# A minibinder against a Cyclobacteriaceae type III pantothenate kinase

The binder covers a largely hydrophobic surface of this type III pantothenate kinase, formed by several strands, their adjoining loops and a helix near the C-terminus, with charged side chains along its edges. All structures and binding effects described here are computed, and none has been measured.

Target sequence: MPEGPLLVADMGSCVTYDILTAEDVFPGGVIAPGFRMRGRAMHAFTARLPEVAIARFDPVPLIGNDTISCMRSSLYYGIEFELLGYYERLKAEYPGLRVIISGGDAHYFERLVKDHIFVVPNLVLYGLNRILKYHV

Starting binder, 84 residues: DEEFLSPRVRKILESFSPEKRKAVVKAVRILRSSPSPKLFLLRLAYAMLNDPALFNALQSMSESEEEKFYRILLIVIEEIKAAQ

Structure prediction before any mutation:
């Protein structure tokens, strides 16, 4: 069977990174804040930072030149670099690793799609996660 | 190959097309063999990547079909817990 290890990135209010090994084992994962939580935290826990909206995804410069663009950079690229960093490190330990990006915010990552990275805007998996959380 | 399913589950399955029935049955098999909800979701995601028919069937469900699918999974979880 052509089964390899899988990394699932769930892009919700939190971001989770979970791995399923080629031996069908779940050794653990990572929990990180999602886009909106990051934006709200910067506003809520500082005296002067504004609340940044993520809804506008025109090209965002890697390095900002004012408060808003600096904040947008961290939201847009921060989760991407975090995911790719985990992928690169885990790929070294789990040859053949593939990535599924799922969840309500998964569409923001469609530009990362390639031979080993899949964006699955999978309403079924997202809905199942919510339902099983309440009933398990 | 639906004989392992309770009558409650089989009745709901009757409302699905043949392709969607196969997909739901496969998801139930994965659920029954999974010790936790997290492992179920990971295994289901993995199966969808490796089985285009499963992927297409699950991703093409209407809201009504999704509700029936969720109901089947919850019934199966109840049945597993009752048998312990």
């Amino acid at each position: 069977m052509p089964e390899g290890p899988l990394l699932v990135a769930d892009m919700g209010s939190c971001v989770t990174y979970d791995i399923l090994t080629a031996e069908d084992v779940f050794p653990g994962g990572v929990i990180a804040p999602g886009f909106r939580m990051r934006g709200r935290a910067m506003h809520a826990f500082t005296a002067r930072l504004p609340e940044v909206a993520i809804a506008r995804f025109d090209p965002v410069p890697l390095i900002g030149n004012d408060t808003i663009s600096c904040m947008r950079s961290s939201l847009y690229y921060g989760i991407e670099f975090e995911l790719l960093g985990y992928y690169e490190r885990l790929k070294a330990e789990y040859p053949g690793l593939r990535v599924i990006i799922s969840g309500g915010d998964a569409h923001y990552f469609e530009r990362l799609v390639k031979d080993h990275i899949f964006v699955v805007p999978n309403l079924v998996l997202y809905g199942l996660n919510r339902i099983l959380k309440y009933h398990v | 190959d639906e004989e392992f399913l309770s009558p409650r589950v089989r009745k709901i399955l009757e409302s699905f097309s043949p392709e969607k029935r196969k997909a739901v049955v496969k998801a139930v098999r994965i659920l029954r063999s999974s010790p936790s909800p997290k492992l179920f979701l990971l295994r289901l995601a993995y199966a969808m990547l490796n089985d285009p028919a499963l992927f297409n069937a699950l991703q093409s469900m209407s809201e009504s079909e999704e509700e029936k699918f969720y109901r089947i999974l919850l019934i199966v979880i109840e049945e597993i817990k009752a048998a312990q």

The binder's third helix lies across the target, with its Lys38 and Arg43 forming salt bridges to target Asp18 and Asp24. Its fourth and fifth helices cover the stretch from target Val120 onward. Each round makes replacements in the parent, meaning the best design so far, and is compared with it.

1. K38I/L49R alters both ends of the third helix, where binder Lys38 meets target Asp18 and Phe26, and Leu49 meets target Arg98, Ile100 and Phe118. The predicted consequence is preserved binding, and the parent stays. The binder docks differently, with Ile38 near target Leu6 and Leu20 and Arg49 hydrogen-bonding to the backbone of target Lys114 and Ile117. These contacts may offset the lost salt bridge.

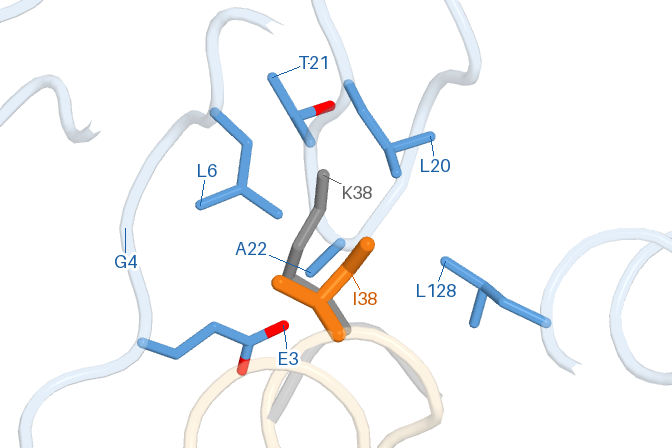
K38I near target Leu6, Leu20 and Thr21, with the old binder laid onto the new pose, the old side chain gray, the new one orange and target residues blue. Only one of the repeated predictions is pictured each time, with dashes for its possible hydrogen bonds; a bond that most other predictions lack is treated as absent in the text.

2. F40Y/F55G replaces two phenylalanines, which rest on target Leu132 and Val120 respectively. Relative to the parent, it is predicted to bind about the same, and is not kept. Tyr40 moves to target Leu128, Gly55 has no stable partner, and binder Gln59 loses its hydrogen bond. The contacts do not explain why these losses are tolerated.

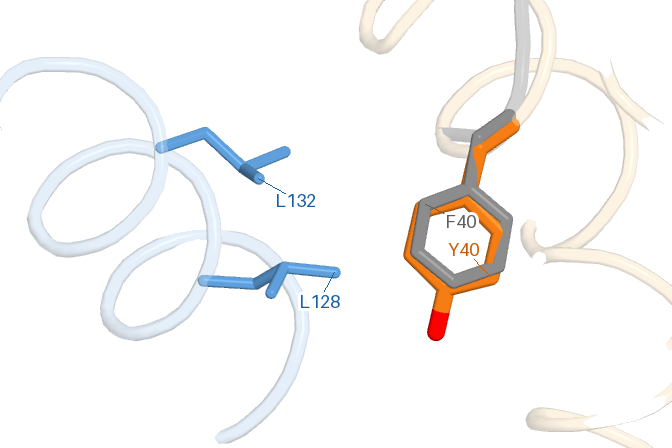
F40Y with target Leu128 and Leu132.

3. L39H/Y70F changes Leu39, which grazes target Leu20 and Phe26, and fifth-helix Tyr70, which lies on target Gly127, Leu128 and Ile131. The predicted effect is favorable, and this becomes the parent. His39 hydrogen-bonds to the backbone of target Asp24 and lies against Val25 and Phe26, while Phe70 adds target Val124. A polar anchor on the loop and a less polar ring on the hydrophobic patch could both contribute.

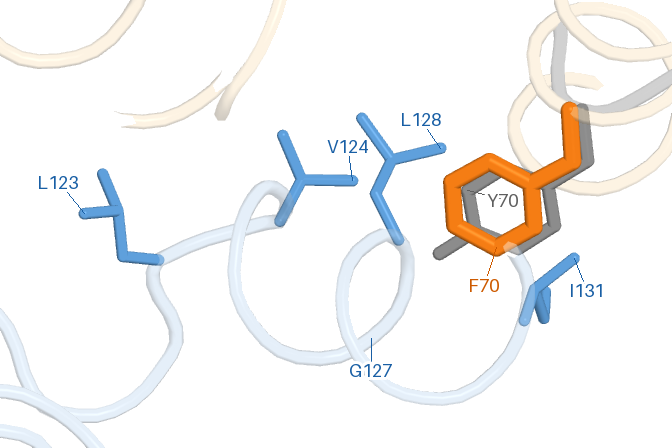
Y70F with target Val124, Gly127, Leu128 and Ile131.

4. Y46V/L49D replaces Tyr46, which hydrogen-bonds to the backbone of target Glu3 and Gly4, and Leu49, now on target Ile100 and Phe118. Against the parent, predicted binding is far weaker, and no reliable placement emerges. Valine probably cannot reach the target's N-terminal loop, and aspartate would put a charge against hydrophobic strands.

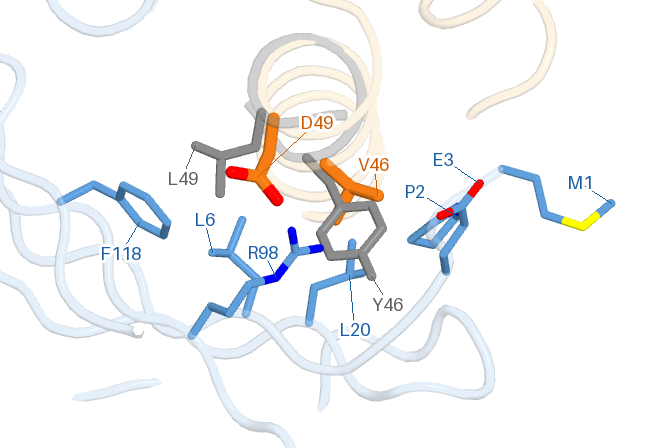
Y46V/L49D laid onto the earlier design's pose, near target Glu3, Leu6, Arg98 and Phe118.

5. H39A/L49K removes the histidine on the target's Asp24 loop and the leucine on target Ile100 and Phe118. The computed consequence is weakened binding. The binder shifts, bringing Ala39 to target Glu3 and Lys49 to target Val113, and binder Lys38 leaves its salt bridge. Either replacement could have loosened the original arrangement.

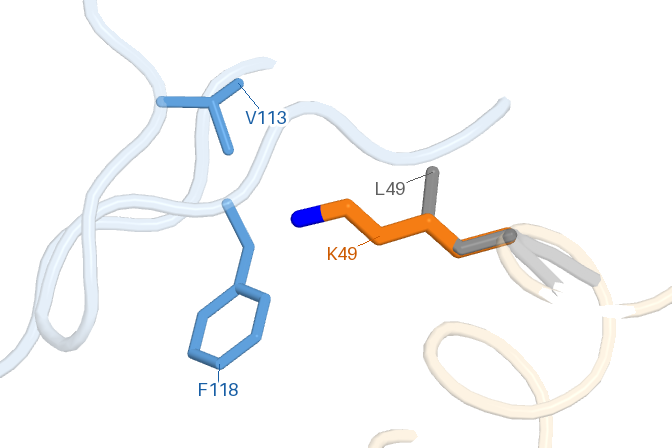
L49K near target Val113 and Phe118, with the old binder laid onto the new pose.

6. A45Q/Q59M changes two residues in light contact: Ala45 near target Leu6, Val8, Ile100 and Leu125, and fourth-helix Gln59 near target Val120, Asn122 and Leu123. Relative to the parent, it is expected to bind worse. Gln45 meets target Val8 and Leu125, Met59 meets target Val120, and binder Tyr46 loses a backbone hydrogen bond. A larger side chain at 45 may crowd the helix against the strands.

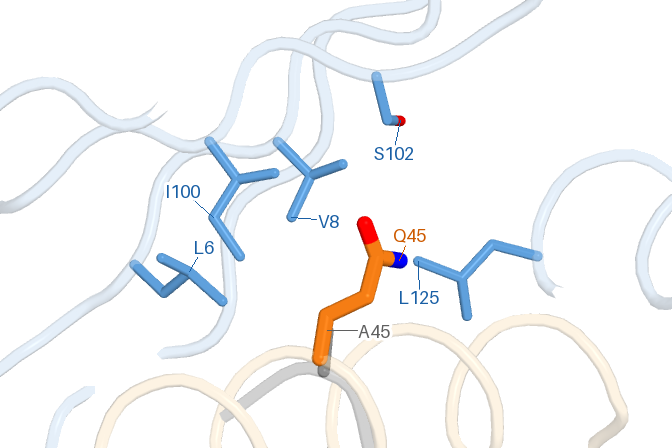
A45Q with target Leu6, Val8, Ile100 and Leu125.

7. L44G removes a third-helix side chain that sits against target Leu125. The predicted effect is strongly unfavorable, and the binder finds no convincing position. Glycine gives up the hydrophobic contact and probably also destabilizes the main binding helix.

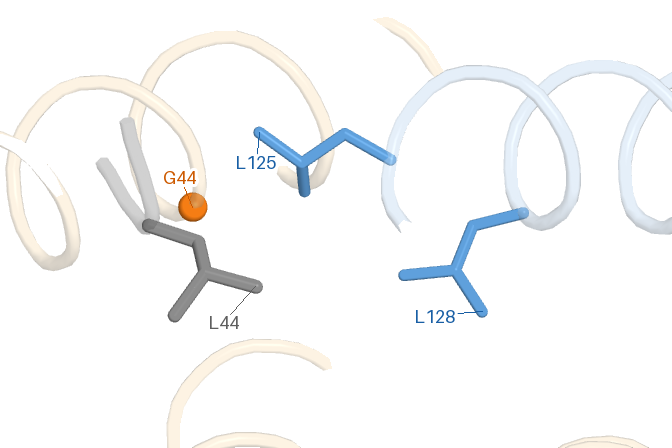
L44G with target Leu125 and Leu128.

8. L44A/L58M shortens the same leucine and replaces fourth-helix Leu58, which brushes target Val124. Against the parent, modelled binding is weaker. Ala44 scarcely reaches target Leu125, and Met58 remains marginal. Alanine favors a helix, so the loss suggests that leucine's bulk matters too, though Met58 may share responsibility.

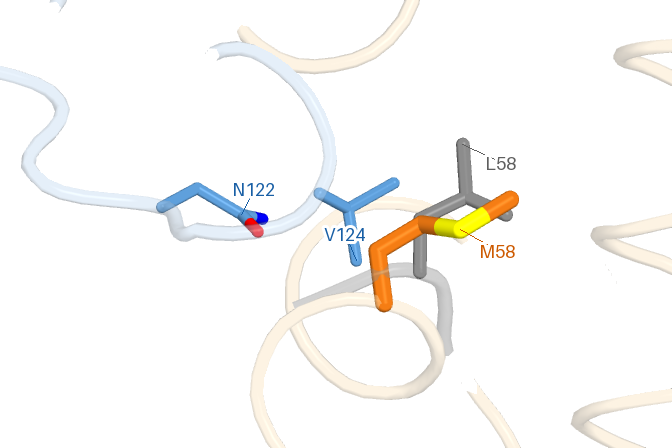
L58M with target Asn122 and Val124.

9. L42N/L44M replaces Leu42, nestled among target Val8, Asp18, Leu20 and Phe26, along with Leu44 on target Leu125. The predicted consequence is greatly weakened binding, with no dependable pose. Burying asparagine's amide in a mostly nonpolar hollow is a plausible cause, but the methionine's part cannot be separated.

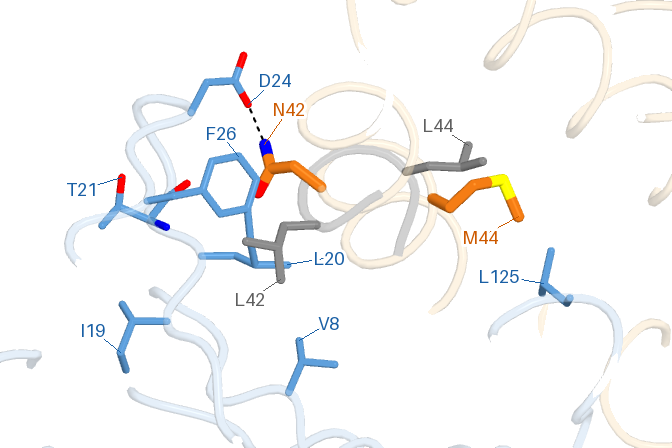
L42N/L44M with target Val8, Leu20, Phe26 and Leu125.

10. E66Q neutralizes a fifth-helix glutamate lying against target Val124. Relative to the parent, it is predicted to bind about the same, and is not carried forward. Gln66 only skims target Leu123 and Val124. The glutamate has no salt bridge to the target, which may be why its charge is dispensable.

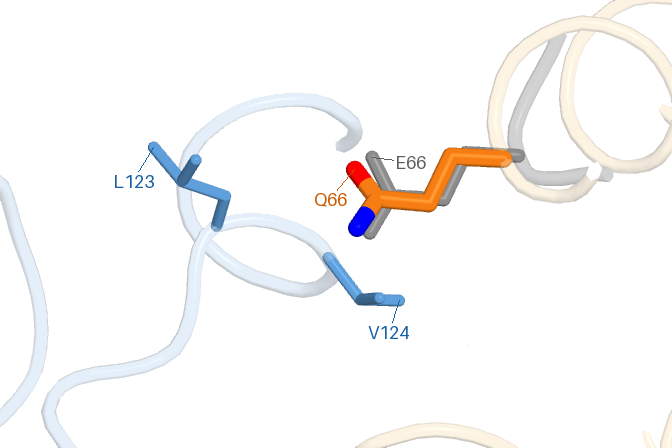
E66Q with target Leu123 and Val124.

11. L42K/A45F changes Leu42 in its hollow by target Val8 and Phe26, and Ala45, which sits just clear of the strands. The computed effect is unfavorable. In a shifted pose, Lys42 forms a salt bridge with target Asp24, and Phe45 meets target Leu6, Ile100 and Phe118. Binder Lys38 and His39 lose their polar anchors, so the new contacts appear to come at the expense of better ones.

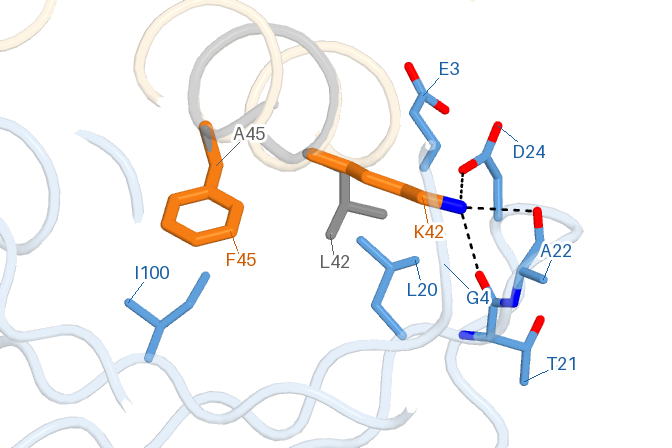
L42K/A45F near target Leu20, Asp24 and Ile100, with the old binder laid onto the new pose.

12. Y46R replaces the tyrosine that touches target Pro2, Glu3, Gly4, Leu6 and Arg98. Against the parent, predicted binding is far stronger, and this design takes over as parent. Arg46 forms salt bridges with target Glu3 and Asp24 and hydrogen-bonds to the backbone of target Gly4 and Thr21. Its long, positively charged side chain seems well suited to spanning two acidic loops.

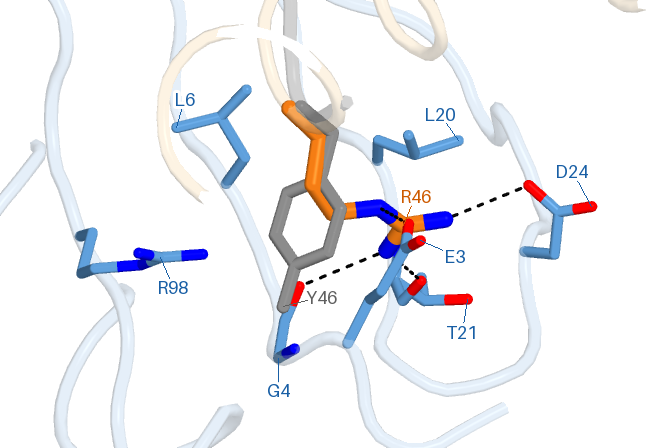
Y46R with target Glu3, Gly4, Thr21 and Asp24.

13. H39A alone removes the hydrogen bond to the backbone of target Asp24 and the contacts with target Val25 and Phe26. The predicted consequence is weakened binding. Ala39 makes no lasting contact, which supports a contribution from the histidine itself.

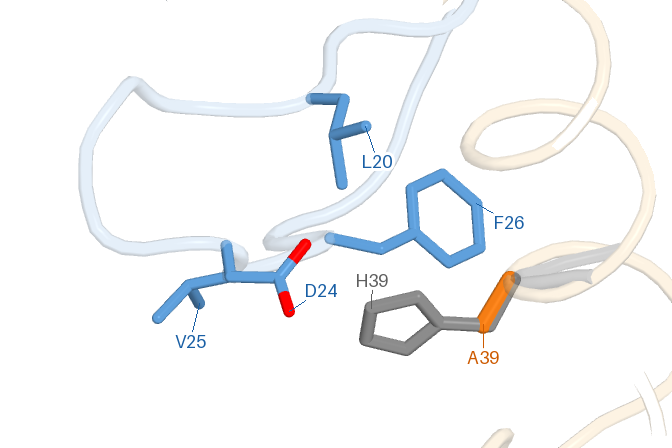
H39A with target Asp24, Val25 and Phe26.

14. L41Q/F69G replaces Leu41, on target Leu128, Asn129 and Leu132, and fifth-helix Phe69, on target Val124. Relative to the parent, it is predicted to bind better, and both replacements are kept. Gln41 hydrogen-bonds to the backbone of target Asn129 and lies against Tyr126 and Gly127, while Gly69 has little contact. Binder Ala45 gains target Tyr126, and Leu58 gains target Val124. The amide may satisfy exposed backbone, and removing the ring may let this target segment settle closer.

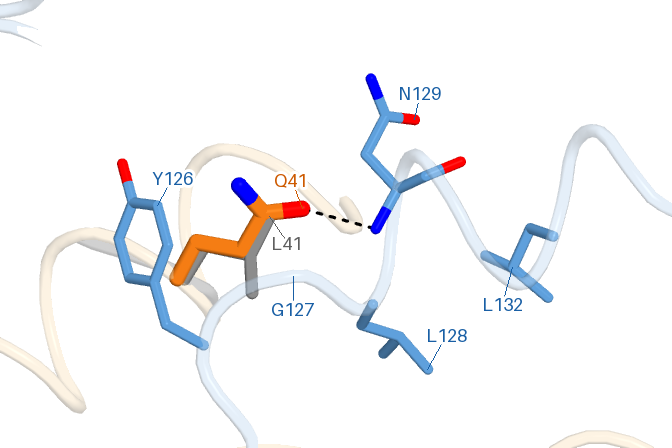
L41Q with target Tyr126, Gly127 and Asn129.

15. E66L/I77L changes Glu66, on target Val124, and Ile77, on target Leu128 and Leu132. The modelled effect is unfavorable. Leu66 retains its partner, but Leu77 keeps only target Leu132, and binder Gln41 loses its backbone hydrogen bond. Small changes in the fifth helix may disturb the neighboring fit.

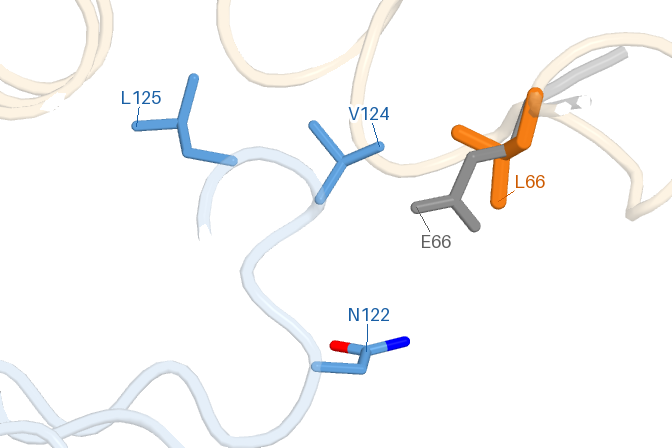
E66L with target Asn122, Val124 and Leu125.

16. Q41I/Q59Y replaces two glutamines that hydrogen-bond to target backbone, Gln41 at Asn129 and Gln59 now at Asn122 and Val124. Against the parent, predicted binding is far weaker. The binder moves, with Ile41 on target Gly127 and Leu128 and Tyr59 on target Pro121. Neither recreates those bonds, which likely helped hold this segment.

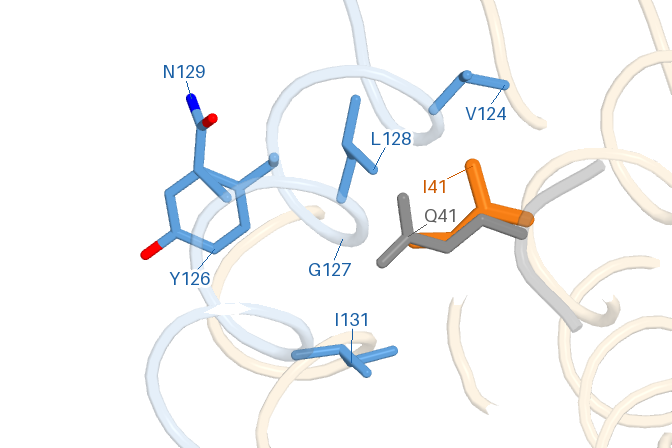
Q41I with target Tyr126, Gly127, Leu128 and Asn129.

17. Q41Y changes only the glutamine that meets target Tyr126, Gly127 and Asn129. The computed consequence is weakened binding. Tyr41 points toward target Val8 and Leu123 instead, and binder Gln59 loses its bond to target Val124. The slimmer amide appears to fit this site better than a ring.

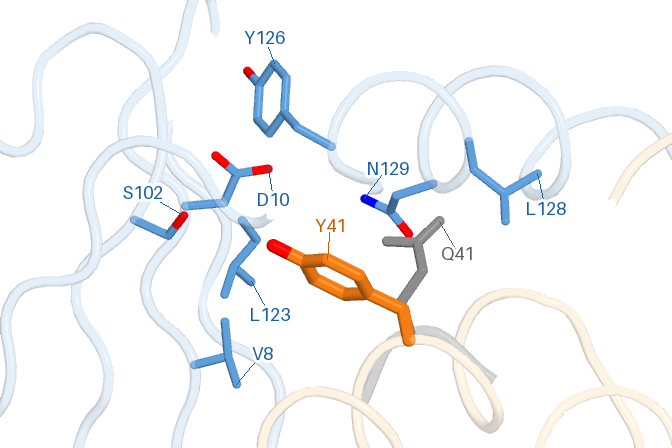
Q41Y with target Val8, Leu123, Tyr126 and Asn129.

18. K38Q/L49R removes the salt bridge to target Asp18 and replaces the leucine on target Arg98, Ile100 and Phe118. Relative to the parent, it is expected to bind much worse. The pose shifts, Gln38 keeps only target Phe26, and Arg49 reaches the backbone of target Asp115 but sits close to target Arg98. Repulsion and the lost bridge may both count; Arg49 was tolerated in round 1, but in a different pose.

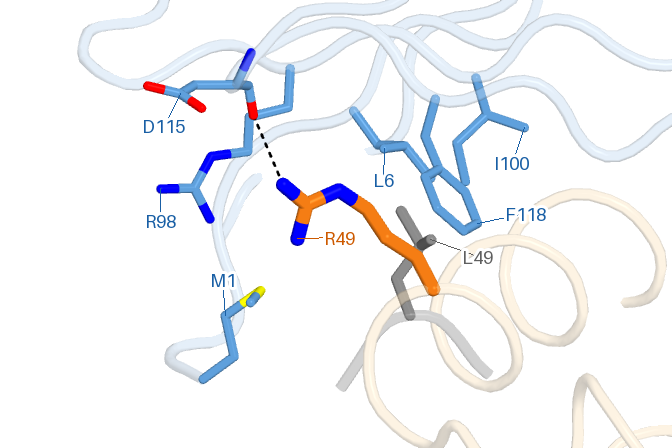
L49R with target Arg98, Ile100, Asp115 and Phe118.

19. L49F puts a ring in place of the leucine on target Arg98, Ile100 and Phe118. The predicted effect is strongly unfavorable. Phe49 keeps all three partners, yet binder Gln41 loses target Tyr126 and Asn129. The local contacts do not explain the loss, though extra bulk may tilt the helix.

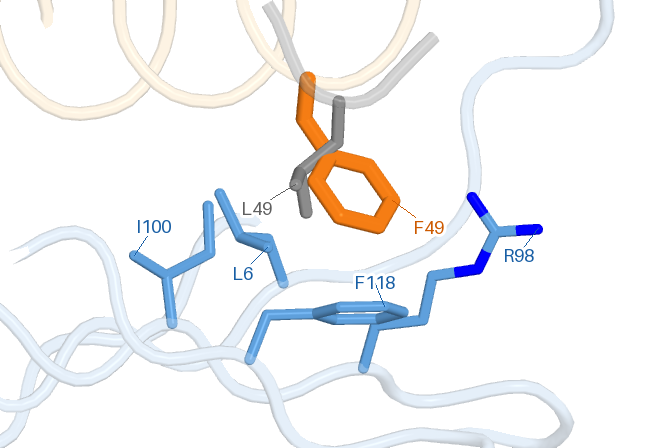
L49F with target Arg98, Ile100 and Phe118.

The best design overall comes from round 14 and carries L39H/L41Q/Y46R/F69G/Y70F. It is predicted to bind far better than the starting binder, and its interface is modelled with confidence.

Final binder: DEEFLSPRVRKILESFSPEKRKAVVKAVRILRSSPSPKHFQLRLARAMLNDPALFNALQSMSESEEEKGFRILLIVIEEIKAAQ

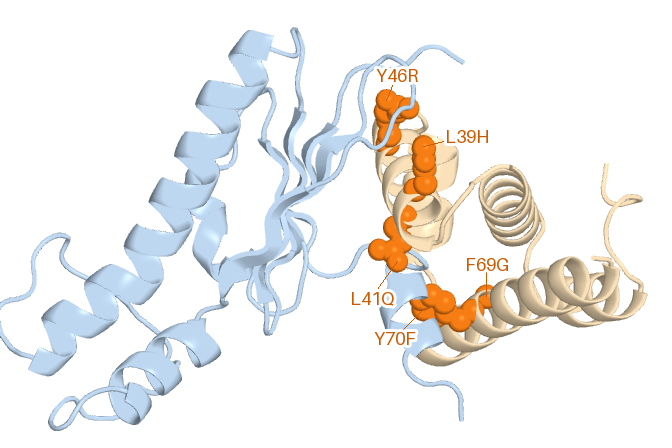
The final complex, with the target pale blue, the binder pale orange and side chains that differ from the start as orange spheres.

The predictions favor a third helix with a close-fitting hydrophobic center and polar anchors around it. The center uses binder Leu42 against target Val8, Leu20 and Phe26, Leu44 against target Leu125, a small Ala45, and Leu49 against target Ile100 and Phe118. The clearest single gain is binder Arg46 between target Glu3 and Asp24. Binder Lys38 pairs with target Asp18, while His39, Gln41 and Gln59 hydrogen-bond to target backbone. On the fifth helix, hydrophobic residues at 70, 73, 74 and 77 cover target Leu128, Ile131 and Leu132.

The predictions argue against shrinking binder position 44, rings at 41 or 49, and removing His39. Evidence from paired replacements also discourages polar residues at 42, bulk at 45 and charge at 49. Positions 40 and 55 appear more forgiving, as does the charge at 66. New contacts are not enough to justify a replacement here, since several come with a shifted binder and the loss of anchors elsewhere.